Tuning a nanobody against a C40 family peptidase

The starting design was a nanobody that sat against a mostly loop-covered face of a C40 family peptidase, using all three of its binding loops (CDRs) and a little of its framework. None of these binders was made or tested; structures and outcomes alike were computed.

Target: MGGITPAGVDCSGLVYALHRALGYAIPRDAQDQFANGYPIAPEELVAGDLVFFAQDHGTGTIHHVGLYAGNGQMIHAPKPGKKVQLAPLTTTELAPEYAGARRFWQ

Starting nanobody: QVQLVESGGGLVQAGGSLRLSCAASGRTFGISRMGWFRQAQGKEREFVATIWLKVGLTYYTNSVKGRFTISRDDATNTVYLQMNSLKPEDTAIYYCAAQRRSSIDKEMYEGDVDYWGQGTQVTVSS

Co-folded model of the target and the binder:
């Protein structure tokens, strides 16, 4: 988990910063975000929800989180040092690793 | 009422590939997810893979992860199961399943399935 910069945010830092900008407190680390958020079924996803991906095809250690943006897409920082992107939830590298979805705002 | 029709089963040698199709027809509005189960002779039917239709997310049972890919074509209400690197242990009748109820569970459970296909046989020879 790296720092937060315009070009170098990590995945959990991005969603943390976005929630903070809207006045919502959430944990900084992805694993804590996954552990403490309200569970959301994929068919109930709305923009602003968090989607998590984990090792062992979705059952192991959380290694990625993105912010659902609607229409099957998420906003995420794909790797430390990479720019923030809008990408399909179904990207080849992440698709088999879906771990769950969470909501902190209500 | 929803009808599910599977196709694409058959006999294949170990290491080979098959692509199963499941065409859904009827009142398909409101189906939240579709998936595949399989039943080997003498065993209980088990979950294989699922796709959440609204968002396209997928989930797989451990024994098929990395080898099987579930996908969909919304224009035709068809779900596919691409099965690569097939093993004799994959031999089973494969059933398409559809579920209306939303759930946080990653696997589908038989008790939540509303519609089943008739099944298609997949046989993997050594």
């Amino acid at each position: 988990m790296g720092g937060i910069t315009p070009a170098g945010v990590d995945c959990s830092g991005l969603v943390y910063a976005l929630h903070r900008a809207l006045g919502y407190a959430i944990p900084r680390d992805a694993q804590d975000q996954f552990a403490n958020g309200y569970p959301i079924a994929p068919e109930e996803l709305v923009a602003g929800d968090l989607v998590f991906f984990a090792q062992d095809h979705g059952t192991g250690t959380i290694h990625h989180v993105g912010l659902y943006a609607g229409n099957g897409q998420m906003i995420h920082a794909p790797k430390p040092g990479k720019k923030v992107q809008l990408a399909p939830l179904t990207t080849t590298e992440l698709a088999p690793e879906y771990a769950g979805a969470r909501r902190f705002w209500q | 009422q929803v009808q599910l029709v599977e196709s694409g089963g058959g006999l294949v040698q170990a290491g080979g590939s098959l692509r199963l199709s499941c065409a859904a027809s009827g009142r398909t509005f409101g189906i939240s997810r579709m998936g595949w189960f399989r039943q080997a002779q003498g065993k209980e039917r088990e979950f294989v893979a699922t796709i959440w239709l609204k968002v396209g997310l997928t989930y797989y049972t451990n024994s098929v992860k990395g080898r099987f890919t579930i996908s969909r074509d919304d224009a035709t209400n068809t779900v596919y199961l691409q099965m690569n690197s097939l093993k004799p242990e994959d031999t089973a009748i494969y059933y398409c399943a559809a579920q209306r109820r939303s759930s946080i569970d990653k696997e589908m459970y038989e008790g939540d399935v509303d519609y089943w296909g008739q099944g298609t046989q997949v046989t993997v020879s050594s």

Residues are numbered sequentially along each chain, without an antibody scheme. The nanobody's S32, W52, L53 and K54 gathered around target E43, while its V55 and L57 covered a hydrophobic patch of target P42, L45, L89 and Y98. In CDR3, S102 met target E44 and I104 lay along target P39, I40 and A41. Binder K65 and K106 hydrogen-bonded to the target's backbone. This design was the first running best.

L53F/S102Y/S103Y sharply decreased predicted affinity. Binder S102 had rested against target E44, and S103 had grazed target A41 and P42. The new design could not be placed reliably, perhaps because the aromatic rings needed more room than the serines had.

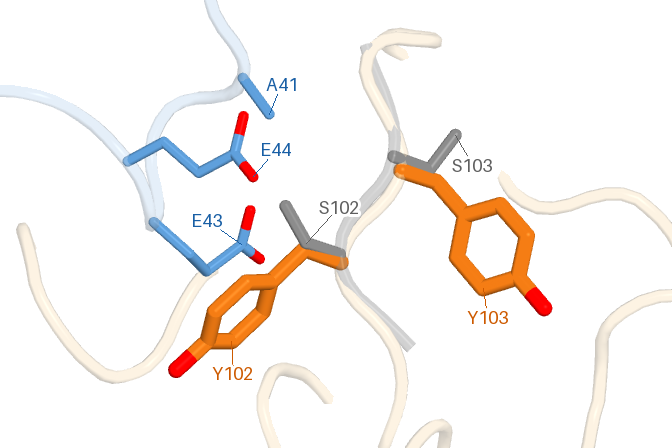
S102Y and S103Y are shown near target A41, E43 and E44, with old side chains gray, new ones orange and target residues blue. The close-ups each come from a single predicted structure, whose polar contacts are dashed; the text goes by what most predictions agree on, which may be fewer bonds.

With I31T/I104T/G111S, predicted binding was essentially unchanged, and the starting design stayed. Binder positions 31 and 111 had no lasting contact before or after. T104 lay along target P39, I40 and A41 just as isoleucine had, suggesting that either beta-branched side chain suited this stretch.

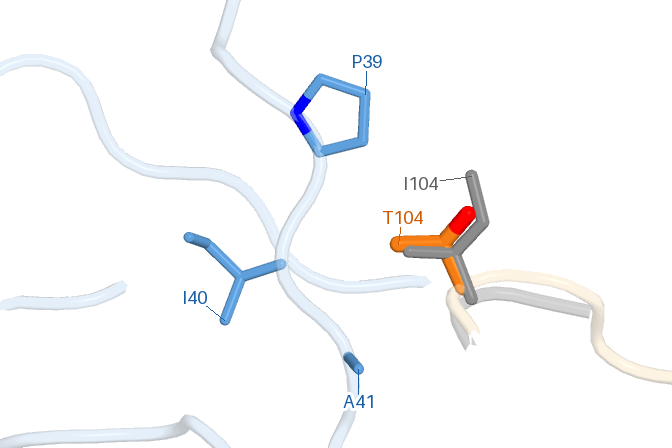
I104T is shown beside target P39, I40 and A41.

Computed binding went up with Q99R/S102H/I104T, which became the running best. Where serine had only leaned on target E44, binder H102 hydrogen-bonded to it and also reached target E43. Histidine's greater reach and hydrogen-bonding ring plausibly suited this acidic pair. Binder S32 gained a hydrogen bond to target E43 and K106 met target Y98, although V55 slipped off target P42. Binder T104 kept the old contacts, and R99 had no steady partner, though its charge may have helped near an acidic surface.

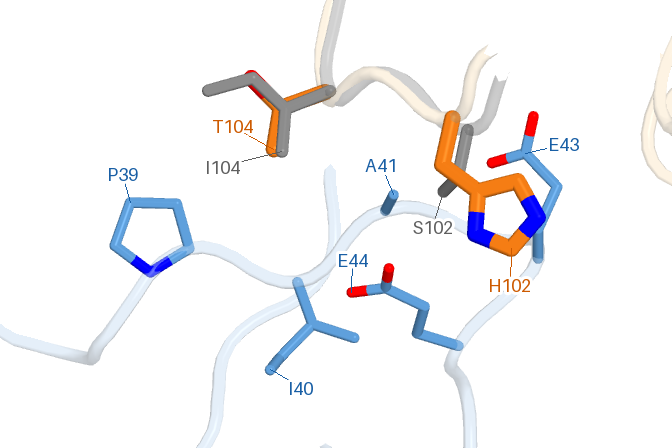
I104T and S102H appear with target P39, I40, A41, E43 and E44.

R99E/H102S/E107R scored far below the running best and gave no dependable pose. It removed the histidine bonded to target E44 and reversed two CDR3 charges that had lacked steady target contacts. Either the missing bond or the rearranged charge could have been responsible.

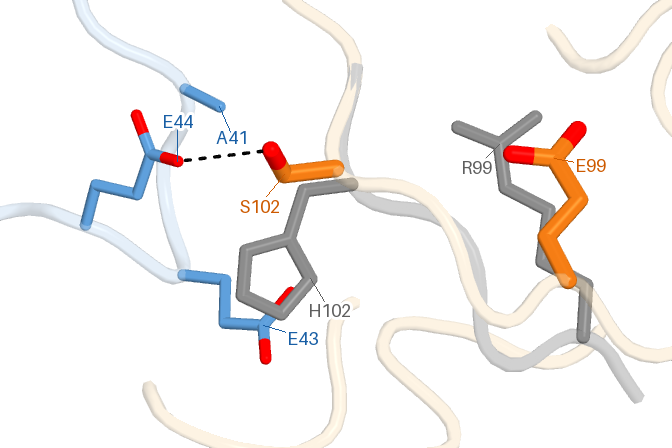
H102S and R99E appear with target A41, E43 and E44.

S32T/K54Y/T104P was predicted to impair binding severely, and its placement was uncertain. Binder S32 had hydrogen-bonded to target E43, and K54 to the backbone of target E43 and L45. Tyrosine lacks lysine's flexible, charged tip, and proline restricts a loop's backbone, so several causes were plausible.

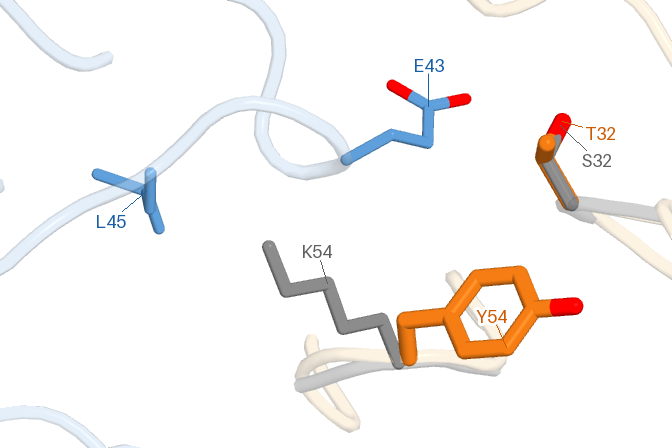
K54Y and S32T are laid onto the earlier design's pose beside target E43 and L45.

L57G/Y59K/S103R greatly reduced predicted binding, with no convincing fit to the target. Glycine removed the leucine side chain that had covered target P42, L89 and Y98, probably a costly loss of hydrophobic contact. The other substitutions put long, charged side chains where the binder had only brushed the target.

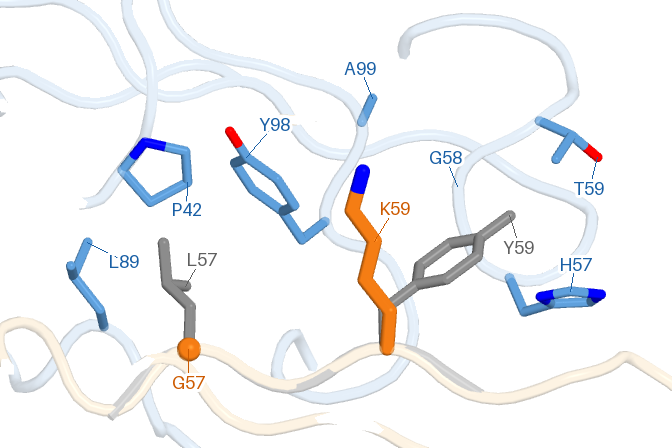
L57G and Y59K are overlaid on the earlier pose near target P42, H57, T59, L89 and Y98.

For H102R/T104I/G111S, predicted affinity decreased. Binder R102 still lay against target E43 and E44 but lacked histidine's hydrogen bond, and V55 lost its contact with target L45. Since the exchanges at binder positions 104 and 111 had looked neutral earlier, arginine was the likeliest cause. Positive charge alone apparently did not satisfy the glutamates.

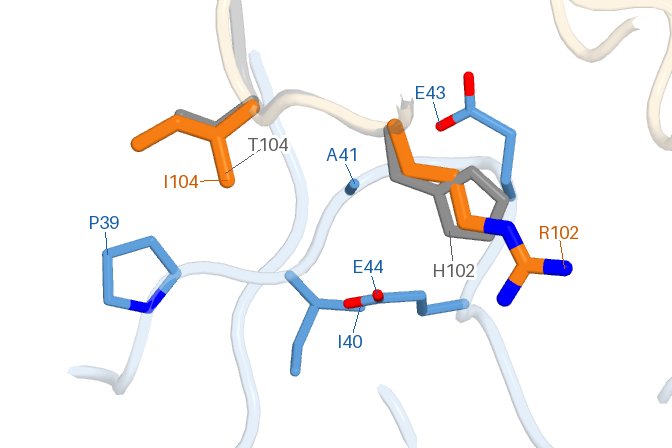
T104I and H102R are drawn with target P39, I40, A41, E43 and E44.

S32N/Y59S/T104W sent computed binding steeply down, leaving no trustworthy pose. Tryptophan may have been too large for threonine's place along target P39 to A41. The design also replaced the serine bonded to target E43 and removed a ring near target T59, so the effects could not be separated.

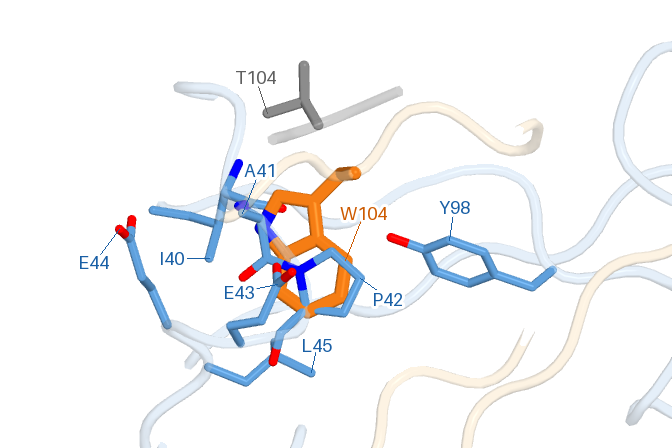
T104W is laid onto the earlier pose near target I40 through L45 and Y98.

S32Y/K106L scored far below the running best. Binder Y32 still touched target E43 but without serine's hydrogen bond. L106 stayed against target Y98 and A99, giving up lysine's bonds to the backbone of target G58 and A99. Binder K54 and V55 also let go of target L45. Any of these losses might have mattered.

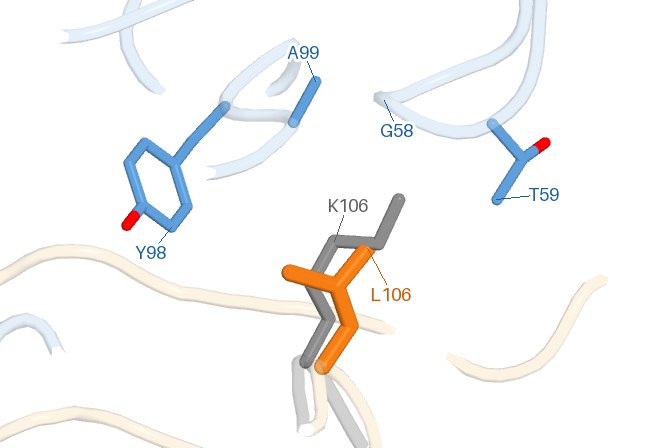
K106L is shown with target G58, T59, Y98 and A99.

With K54R/G56S/S103W, predicted affinity decreased sharply, and no reliable pose emerged. Arginine's broader tip may not have reproduced lysine's bonds to the backbone of target E43 and L45. The other substitutions added bulk where binder G56 had grazed target T90 and S103 had skimmed target A41 to E43, so crowding was also possible.

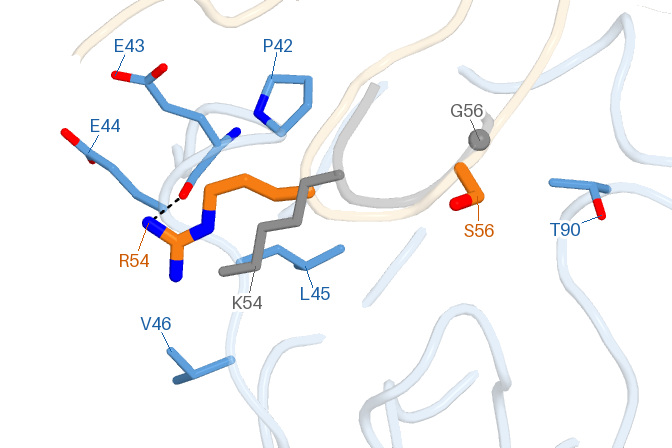
K54R and G56S appear near target P42 through V46 and T90.

F29S/Y59F/K106L was predicted to improve binding and became the running best. Binder F59 settled against target T59, which tyrosine had only skimmed, while position 29 remained without a steady contact. L106 again traded away lysine's hydrogen bonds, and the same contacts with target L45 disappeared. Those losses seemed tolerable here, pointing to S32Y as the likely problem in S32Y/K106L. The closer fit of F59 may explain the gain, but it was not tried alone.

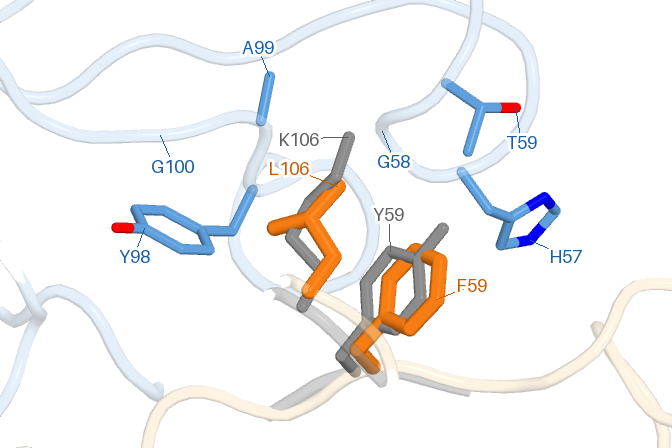
K106L and Y59F are shown with target H57 to T59 and Y98 to G100.

F59Y/T104S/L106I reduced predicted binding. Binder Y59 and I106 kept their predecessors' partners, but S104 held only target P39, losing I40 and A41. Threonine's extra methyl group probably helped cover that stretch, although the other substitutions could also have contributed.

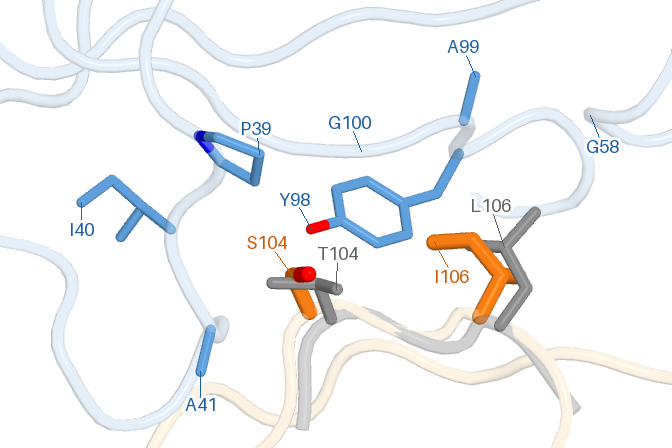
L106I and T104S are drawn with target P39 to A41, G58 and Y98 to G100.

For W52F/V55I, predicted affinity increased, making it the running best. Where valine had only brushed the hydrophobic patch, binder I55 pressed against target P42, L45, L89 and Y98, its extra carbon plausibly filling a gap. The smaller F52 kept target P42 and Y98 but left E43, perhaps making room for binder R33, which formed a salt bridge to that glutamate. Binder S32 and K54 lost their hydrogen bonds to target E43, while K54 regained its bond to the backbone of target L45.

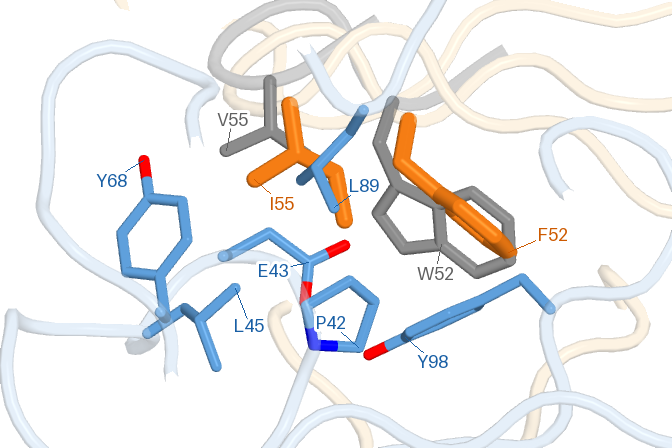
V55I and W52F appear with target P42, E43, L45, Y68, L89 and Y98.

S32R/K54R/S103W was predicted to impair binding severely and could not be placed with confidence. All three replaced residues had touched target E43, binder S103 through a backbone hydrogen bond. Larger side chains probably crowded the glutamate, outweighing any attraction from the added charge.

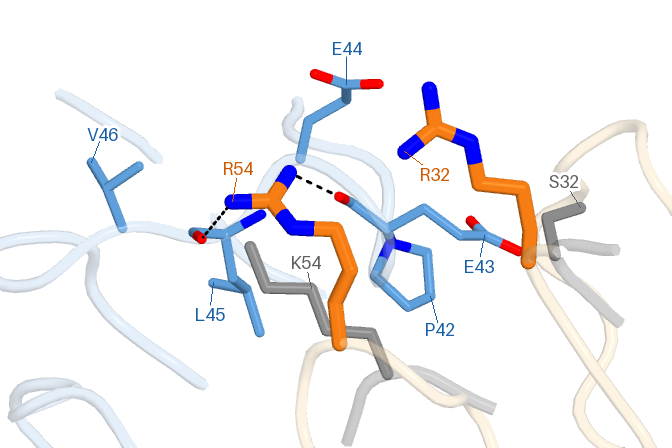
K54R and S32R are shown near target P42 through V46.

With F52W/K54F/L57I, computed binding went far down. Binder F54 had no steady contact, losing lysine's hold on target E43 and L45. I57 met target P42 and Y98 but gave up L89, T90 and A95, and binder I55 left target P42. Binder W52 and S32 hydrogen-bonded to target E43 while the R33 salt bridge vanished, consistent with tryptophan and arginine competing for space.

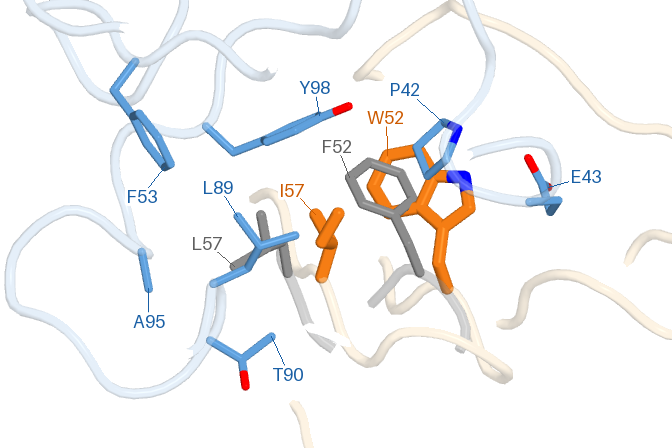
L57I and F52W are drawn with target P42, E43, L89, T90, A95 and Y98.

S32Y/H102K scored below the running best. Binder Y32 touched target E43 as serine had, so its contacts explained little. K102 lay against target E43 and E44 but, like arginine earlier, lacked histidine's hydrogen bond, a plausible reason for the decline.

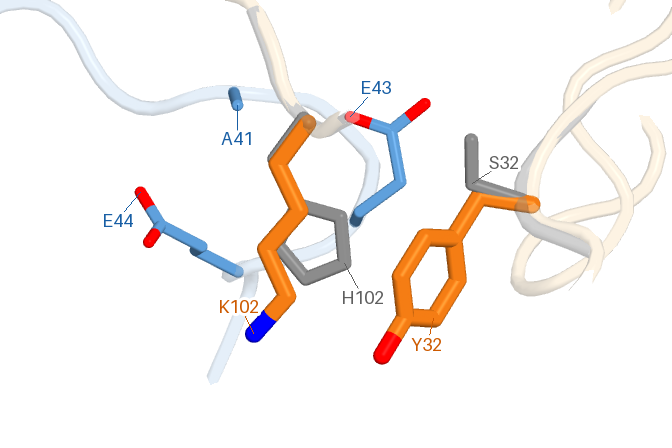
H102K and S32Y appear with target A41, E43 and E44.

The best design overall carried F29S/W52F/V55I/Y59F/Q99R/S102H/I104T/K106L. Its predicted binding was greatly improved over the start, and its interface was modelled with confidence.

Final nanobody: QVQLVESGGGLVQAGGSLRLSCAASGRTSGISRMGWFRQAQGKEREFVATIFLKIGLTFYTNSVKGRFTISRDDATNTVYLQMNSLKPEDTAIYYCAARRRHSTDLEMYEGDVDYWGQGTQVTVSS

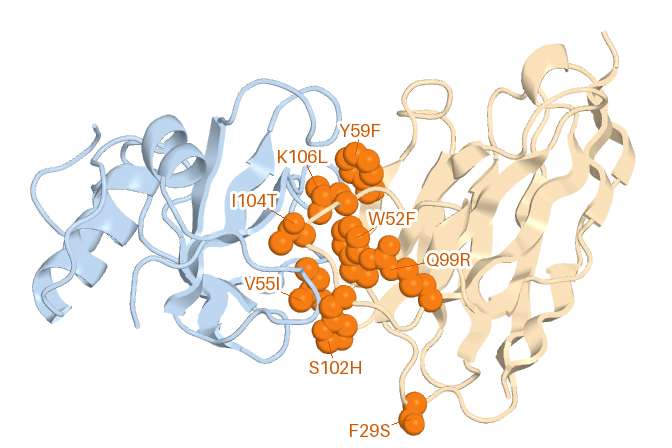
The final complex is shown with the target pale blue, the binder pale orange and side chains that differ from the start as orange spheres.

The predictions favored closely fitted hydrophobic side chains over target P42, L45, L89 and Y98, supplied by binder F52, I55 and L57. Around target E43 and E44, they favored well-placed polar partners: binder R33 for a salt bridge, H102 for a hydrogen bond and K54 to reach the backbone of target L45. At the edges, a beta-branched residue at binder position 104 covered target P39 to A41, F59 met target T59, L106 met target Y98 and A99, and framework K65 paired with target D56.

The predictions disfavored enlarging binder S32 or S103, replacing K54 or L57, and exchanging H102 for lysine or arginine. Those substitutions always came with others, so individual blame remained an inference, but the pattern suggested filling the hydrophobic patch while leaving the two glutamates uncrowded.